Side-chain swaps in a nanobody against a DNA ligase BRCT domain

The target is the BRCT domain of DNA ligase from Nitrosomonas europaea.

Target sequence: RTNLAVPGKTFVLTGTLPTMTRDQAKNRIEQQGGKVTGSVSSATSYVVAGSDPGSKYARAIELGIPVLDEDQLLSLLRDTSSSE

Starting nanobody, numbered sequentially along the chain: EVQLVESGGGLVQPGGSLRLSCAASGRISSGNSMAWYRQAPGKGRELVAGIDGYGRTIYADSVKGRFTISRDNAKNTLYLQMNSLRPEDTAVYYCAASVGYIALTYLRDADVFAYWGQGTLVTVSS

This is the structural model for those sequences.
């Protein structure tokens, strides 16, 4: 793909997403050039939190990392698409 | 440093209206999330209303249809329009802001907010 939505962006997933599994979210992120890692750091671009998030969510808050829900993740991955 | 200053509180009769303002000094990203919280005597703080960086809003069930949150990014000001006030709305109302973007559903968690105002008292009494 030549038009990636999130090239070079690093994501951490935490909690349970309302409409997809963590594996599904990971696959969609990777299809758009992103990388999913297991821990939050100052280099992390986004944390995607679902219900019942754990310590990764708390660390994101401490470090000031943007915390997205599923809807915001999907918007980010769609970049220029609109329904017709 | 961001400082938040609430105003607009006061004494009002049941059924009345008040509009709260929260002026932010310093730089707040237009993409951050903001909220109004309140604390009644003897109770913990609870979310009243929140607004994210995209303008999406969330409300406590007890205030839906009566309160409206809004923000004016040009003035760096958050508002809460409170209509049809009830005695149980009596509380100190706090303005809160996050450092970065926090998705709307997480604004019920007070720990996401790094900046808090000193509060403004709203008393609803006949």
């Amino acid at each position: 793909r030549t038009n990636l939505a999130v090239p070079g962006k690093t994501f951490v997933l935490t909690g349970t997403l309302p409409t997809m599994t963590r594996d599904q979210a990971k696959n969609r992120i990777e299809q758009q050039g992103g990388k999913v890692t297991g821990s939050v750091s100052s280099a992390t671009s986004y944390v995607v939190a679902g219900s019942d998030p754990g310590s990764k969510y708390a660390r994101a808050i401490e470090l000031g990392i943007p915390v997205l829900d599923e809807d915001q993740l999907l918007s980010l991955l769609r970049d220029t698409s609109s329904s017709e | 440093e961001v400082q938040l200053v609430e105003s607009g509180g006061g004494l009002v009769q049941p059924g009345g209206s008040l509009r709260l303002s929260c002026a932010a000094s310093g730089r707040i990203s237009s993409g951050n999330s903001m909220a109004w919280y309140r604390q009644a005597p003897g109770k913990g703080r609870e979310l009243v209303a929140g607004i994210d960086g995209y303008g999406r809003t969330i409300y406590a069930d007890s205030v839906k249809g009566r309160f409206t949150i809004s923000r004016d990014n040009a003035k760096n000001t958050l508002y809460l329009q409170m209509n049809s006030l009830r005695p149980e709305d009596t509380a100190v109302y706090y303005c809160a802001a996050s450092v970065g973007y926090i998705a709307l559903t997480y604004l019920r968690d007070a720990d996401v907010f790094a900046y808090w105002g000193q509060g403004t008292l709203v008393t609803v009494s006949s």

Every structure and effect described here comes from computational prediction, and none has been measured in a binding experiment.

Trial 1 makes the swap Val99→Arg in CDR3, the nanobody's third binding loop. The starting design cannot be placed reliably on the target, so Val99 has no contacts to describe. The swap is expected to help. The complex now takes a defined arrangement, with Arg99 hydrogen bonding to the backbone of target Glu62. Arginine is long and ends in hydrogen bond donors, so it can plausibly reach a partner that a short, nonpolar valine cannot use. This variant becomes the baseline, the best design so far, on which further swaps are made and judged.

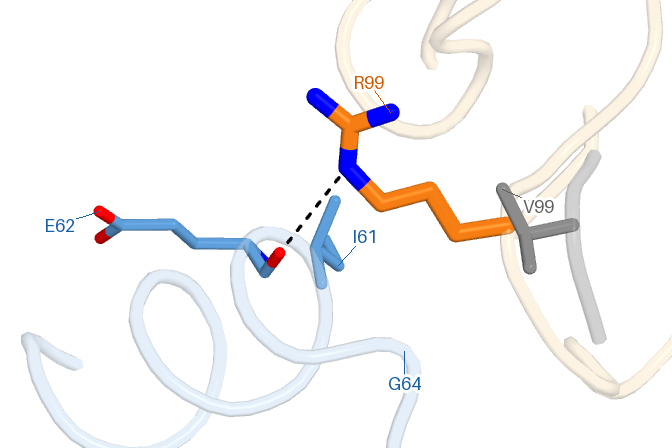
Val99→Arg beside target Ile61, Glu62 and Gly64, with the old side chain in gray, the new one in orange and the target's residues in blue. Only one of the repeated predictions is pictured each time, with dashes for its possible hydrogen bonds; the text counts only contacts that most of the models share.

Trial 2 tests Tyr106→Ser in CDR3. The tyrosine lies against target Ala49, Tyr57, Val67 and Asp69 and hydrogen bonds to the Ala49 backbone. This change is expected to hurt badly. The nanobody loses its defined placement, probably because serine, though it keeps a hydroxyl, is far too small to fill the space that the ring occupies.

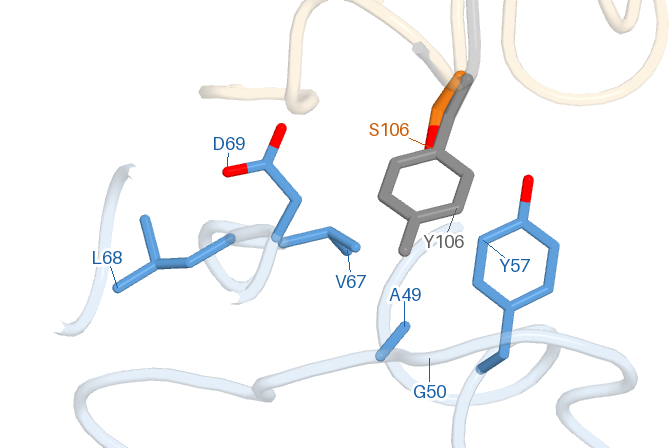
Tyr106→Ser overlaid on the baseline pose, among target Ala49, Tyr57, Val67 and Asp69.

Trial 3 moves to CDR2, the second binding loop, with Tyr54→Asp. Here the tyrosine rests against target Gln72. The swap is expected to make little difference, and the baseline stays. Aspartate only grazes Gln72, so the ring's contact seems to contribute little. A residue can touch the target without being important to the interface.

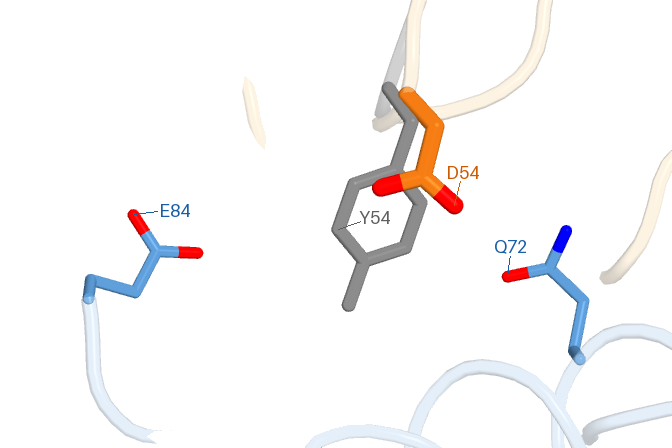
Tyr54→Asp with target Gln72 and Glu84.

Trial 4 is Tyr101→Gln in CDR3. Tyr101 sits against target Pro66, Val67, Leu68 and Gln72, and its backbone hydrogen bonds to that of Val67. The replacement is expected to hurt a great deal. No reliable binding arrangement remains. Glutamine could in principle make the same backbone bond, which suggests that the loss lies in the side chain: a flexible amide is a poor substitute for a broad ring against proline and leucine.

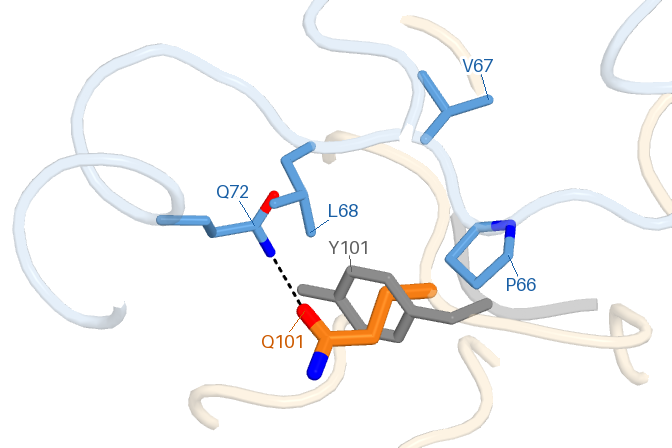
Tyr101→Gln with target Pro66, Val67, Leu68 and Gln72.

Trial 5 tries Tyr101→Leu, replacing the same ring on target Pro66, Val67, Leu68 and Gln72. It too is expected to hurt severely, and the nanobody's position again becomes uncertain. Hydrophobic character alone is apparently not enough here, perhaps because branched leucine lacks the reach and flat face of tyrosine.

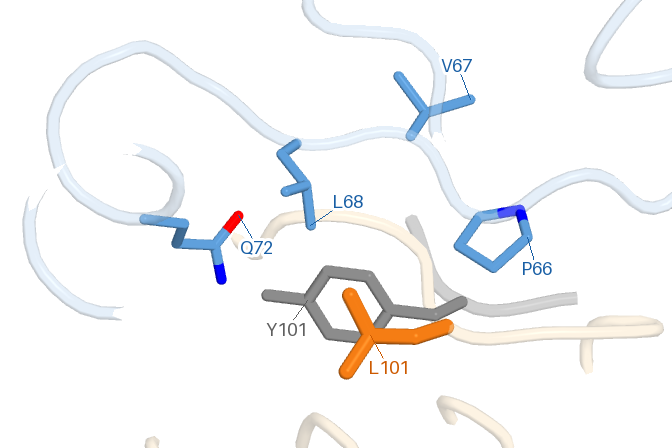
Tyr101→Leu with target Pro66, Val67, Leu68 and Gln72.

In trial 6, Asp109→Phe replaces a CDR3 residue that hydrogen bonds to target Tyr57. The swap is expected to hurt greatly, leaving no trustworthy model of the complex. A carboxylate is a good acceptor for a tyrosine hydroxyl. Phenylalanine gives up that bond and adds bulk, and either change could account for the result.

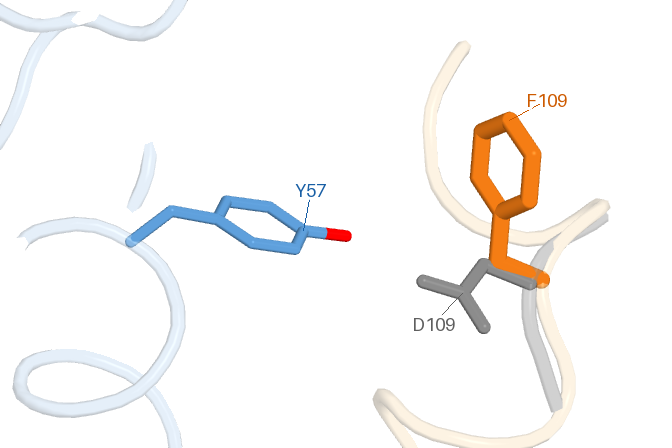
Asp109→Phe overlaid on the baseline pose, beside target Tyr57.

Trial 7 makes the swap Val112→Ile in CDR3, where valine contacts Ile61 on a target helix. This is expected to hurt. The variant has no dependable placement, although isoleucine is just one carbon larger and similarly nonpolar. The likely reading is that there is little spare room at this position.

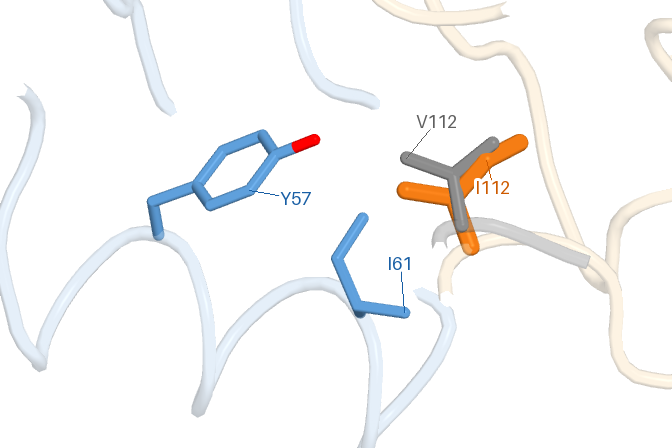
Val112→Ile with target Tyr57 and Ile61.

Trial 8 returns to the CDR2 ring that leans on target Gln72, with Tyr54→Phe. The effect is expected to be neutral, and the swap is not kept. Phenylalanine preserves the Gln72 contact. Since removing either the hydroxyl or the whole ring changes little, position 54 appears tolerant.

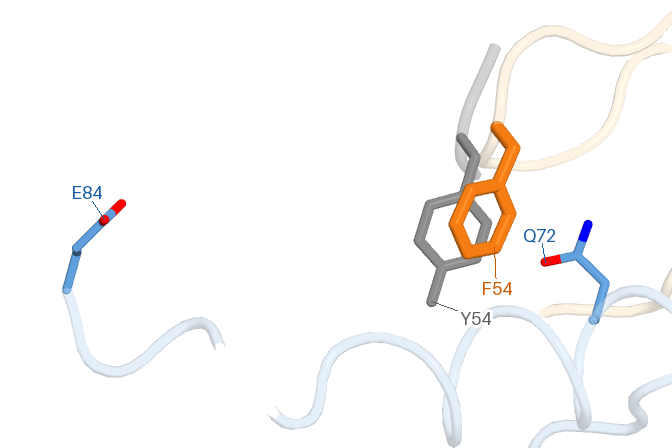
Tyr54→Phe with target Gln72 and Glu84.

Trial 9 combines Tyr54→Thr + Asp109→Leu. In the baseline, Tyr54 touches target Gln72 and Asp109 hydrogen bonds to target Tyr57. Together the swaps are expected to hurt badly, and the nanobody no longer settles in a clear position. Neither is tested alone, but the earlier trials make position 109 the likelier cause, since leucine, like phenylalanine, cannot accept the hydrogen bond.

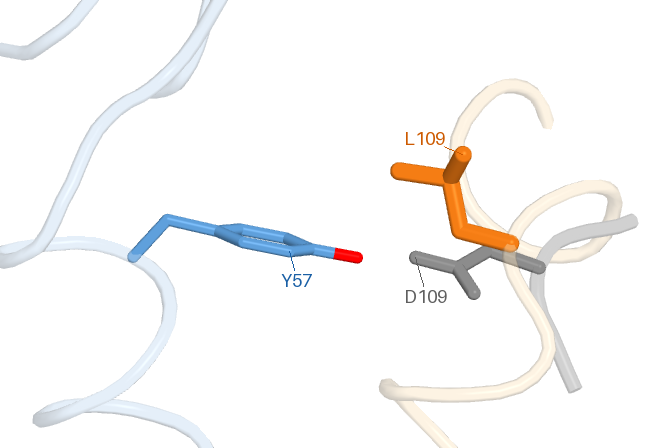
Asp109→Leu beside target Tyr57.

Trial 10 tests Val112→Leu at the contact with target Ile61. This swap is expected to hurt severely, and no new contacts can be assigned with confidence. Leucine branches farther from the backbone than valine and carries its bulk outward. With both larger side chains disfavored, size and shape seem to matter more here than added hydrophobic surface.

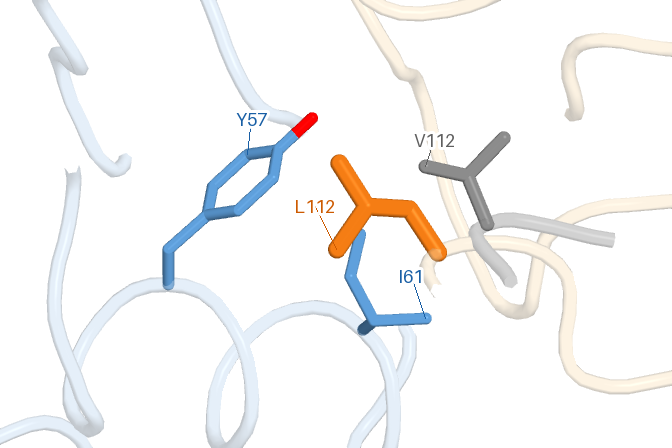
Val112→Leu with target Tyr57 and Ile61.

Trial 11 is Tyr106→Phe. The tyrosine ring sits among target Ala49, Tyr57, Val67 and Asp69, with its hydroxyl bonded to the Ala49 backbone. The swap is expected to help greatly, and it joins Arg99 in the baseline. Phenylalanine keeps the same neighbors and loses the hydrogen bond. A possible explanation is that the hydroxyl costs more to pull out of water than its bond repays, or that it holds the ring slightly away from its best fit.

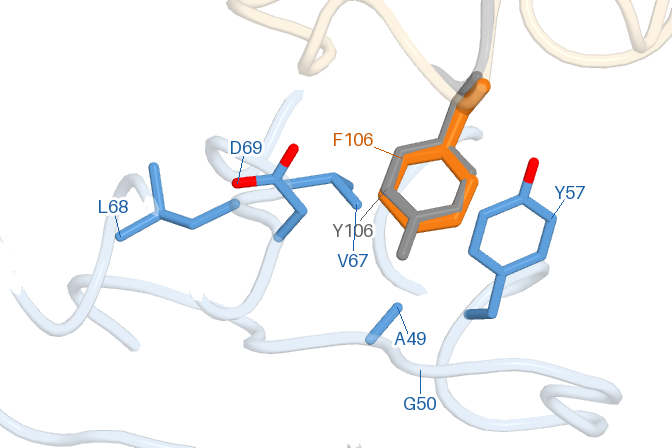
Tyr106→Phe among target Ala49, Tyr57, Val67 and Asp69.

Trial 12 pairs Ile58→Thr + Asp111→Lys. Ile58 in CDR2 has no persistent contact with the target, and Asp111 in CDR3 only brushes target Ile61. The pair is expected to help, and both swaps enter the baseline. Thr58 still makes no lasting contact and Lys111 still just brushes Ile61, so the contacts do not explain the gain. Altered charge or loop conformation might contribute, but neither swap can be credited separately.

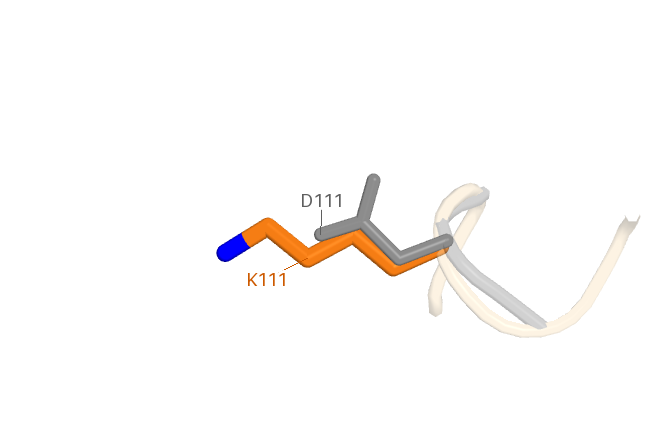
Asp111→Lys, with no target residue near enough to be drawn.

Trial 13 tries Phe106→His on the ring lodged among target Ala49, Tyr57, Val67 and Asp69. The change is expected to hurt. Histidine hydrogen bonds to the Ala49 backbone and stays against Ala49 and Tyr57, but loses the packing with Val67 and Asp69. A smaller, more polar ring probably fills this largely nonpolar site less well, and the bond does not appear to compensate.

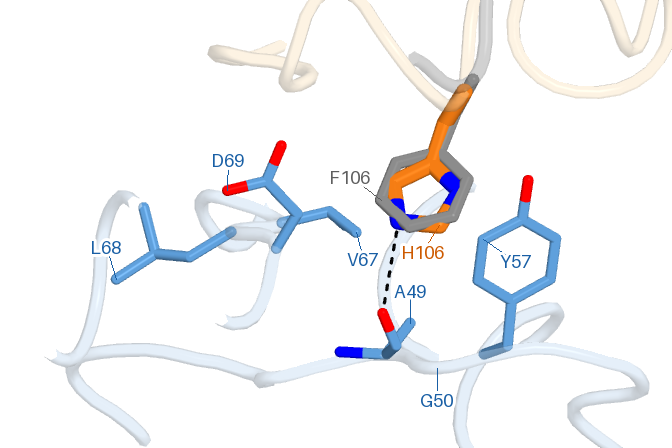
Phe106→His among target Ala49, Tyr57, Val67 and Asp69.

Trial 14 makes two CDR3 swaps, Tyr101→Gly + Thr105→Ile. In the current baseline, Tyr101 lies against target Pro66, Leu68 and Gln72, hydrogen bonds to Gln72 and pairs its backbone with Val67. Thr105 hydrogen bonds to target Asp69. The combination is expected to hurt a great deal. Gly101 retains only the backbone bond, while Ile105 touches Asp69 without bonding to it. Losing the ring and setting a nonpolar group beside a carboxylate could both be costly, and this trial cannot separate them.

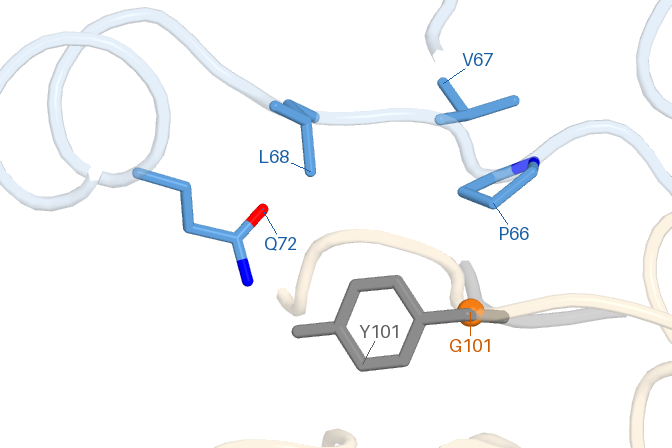
Tyr101→Gly with target Pro66, Val67, Leu68 and Gln72.

Trial 15, Phe106→Tyr, puts a hydroxyl back on the ring that contacts target Ala49, Tyr57, Val67 and Asp69. Doing so is expected to hurt. Those contacts persist and the bond to the Ala49 backbone returns. The direction agrees with trial 11, though the difference is less pronounced, and supports the idea that a polar group here costs more than its hydrogen bond gives back.

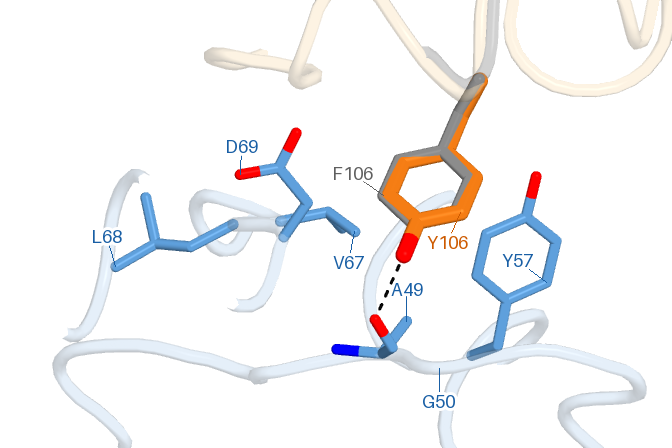
Phe106→Tyr among target Ala49, Tyr57, Val67 and Asp69.

Trial 16 tests Tyr101→Trp. The tyrosine covers target Pro66, Leu68 and Gln72, with hydrogen bonds to Gln72 and the Val67 backbone. This swap is expected to hurt badly. Tryptophan keeps the same packing partners and the backbone bond, but loses the bond to Gln72. That loss may matter, as may an awkward fit of the larger ring. Taken with glutamine and leucine, it suggests that the site favors tyrosine's particular shape and polar tip.

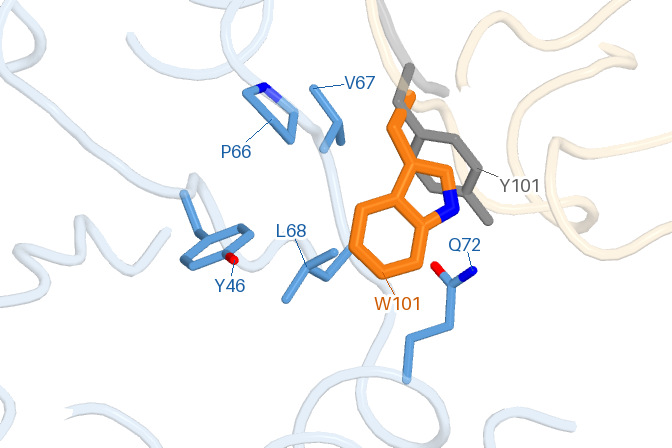
Tyr101→Trp with target Tyr46, Pro66, Val67, Leu68 and Gln72.

Trial 17 combines Gly100→Ser + Ala103→Lys in CDR3. Gly100 makes glancing contact with target Gly64, while Ala103 sits against target Leu68 and Asp69 and shares a backbone hydrogen bond with Val67. The pair is expected to hurt severely, and the complex loses its defined arrangement. Lysine may be too large where the two backbones run close together, or serine may restrict a bend that glycine allows. Either swap, or both, could be responsible.

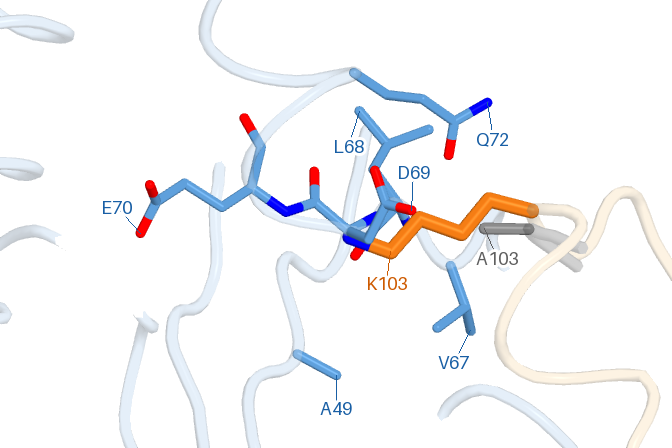
Ala103→Lys overlaid on the baseline pose, near target Val67, Leu68 and Asp69.

The best design of the series is the baseline set in trial 12, carrying Ile58→Thr + Val99→Arg + Tyr106→Phe + Asp111→Lys. Relative to the start, these swaps together are expected to help greatly, and the interface is predicted with confidence.

Final sequence: EVQLVESGGGLVQPGGSLRLSCAASGRISSGNSMAWYRQAPGKGRELVAGIDGYGRTTYADSVKGRFTISRDNAKNTLYLQMNSLRPEDTAVYYCAASRGYIALTFLRDAKVFAYWGQGTLVTVSS

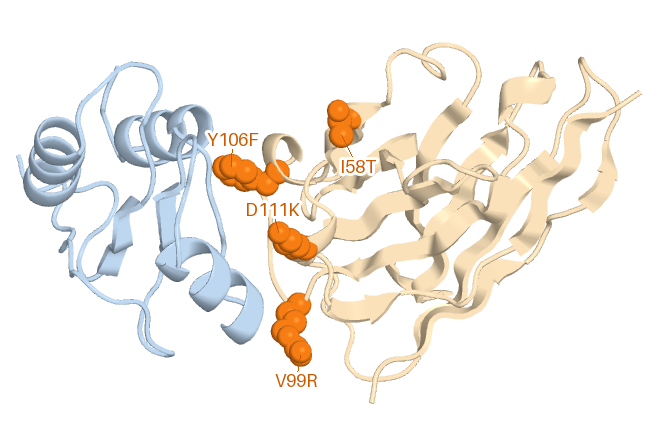
The whole final complex, with the target in pale blue, the nanobody in pale orange and the side chains that differ from the start as orange spheres.

The predictions favor a binder whose CDR3 runs along the target loop from Pro66 to Asp69. Nanobody Tyr101 and Ala103 pair their backbones with target Val67, nanobody Ile102 rests against that same valine, and nanobody Thr105 hydrogen bonds to target Asp69. The two aromatic positions in this stretch have different needs. Position 101 favors tyrosine, which covers target Pro66 and Leu68 and bonds to Gln72. Position 106 favors the nonpolar ring of phenylalanine, seated among target Ala49, Tyr57, Val67 and Asp69.

Against the target's helical residues, the predictions favor a hydrogen bond acceptor, aspartate, at 109 for Tyr57 and a compact valine at 112 for Ile61. Arginine is preferred to valine at 99, although its bond to target Glu62 is not among the final design's main contacts. Nanobody Thr58 and Lys111 are supported only as a pair, and position 54 accepts quite different side chains.

The changes to avoid are small or polar residues at 106, even those that add a hydrogen bond, replacements for Tyr101, bulky nonpolar residues at 109 and larger ones at 112. Keeping the nanobody's Gly100 and Ala103 small and its Thr105 polar also looks prudent, though that advice rests only on paired swaps.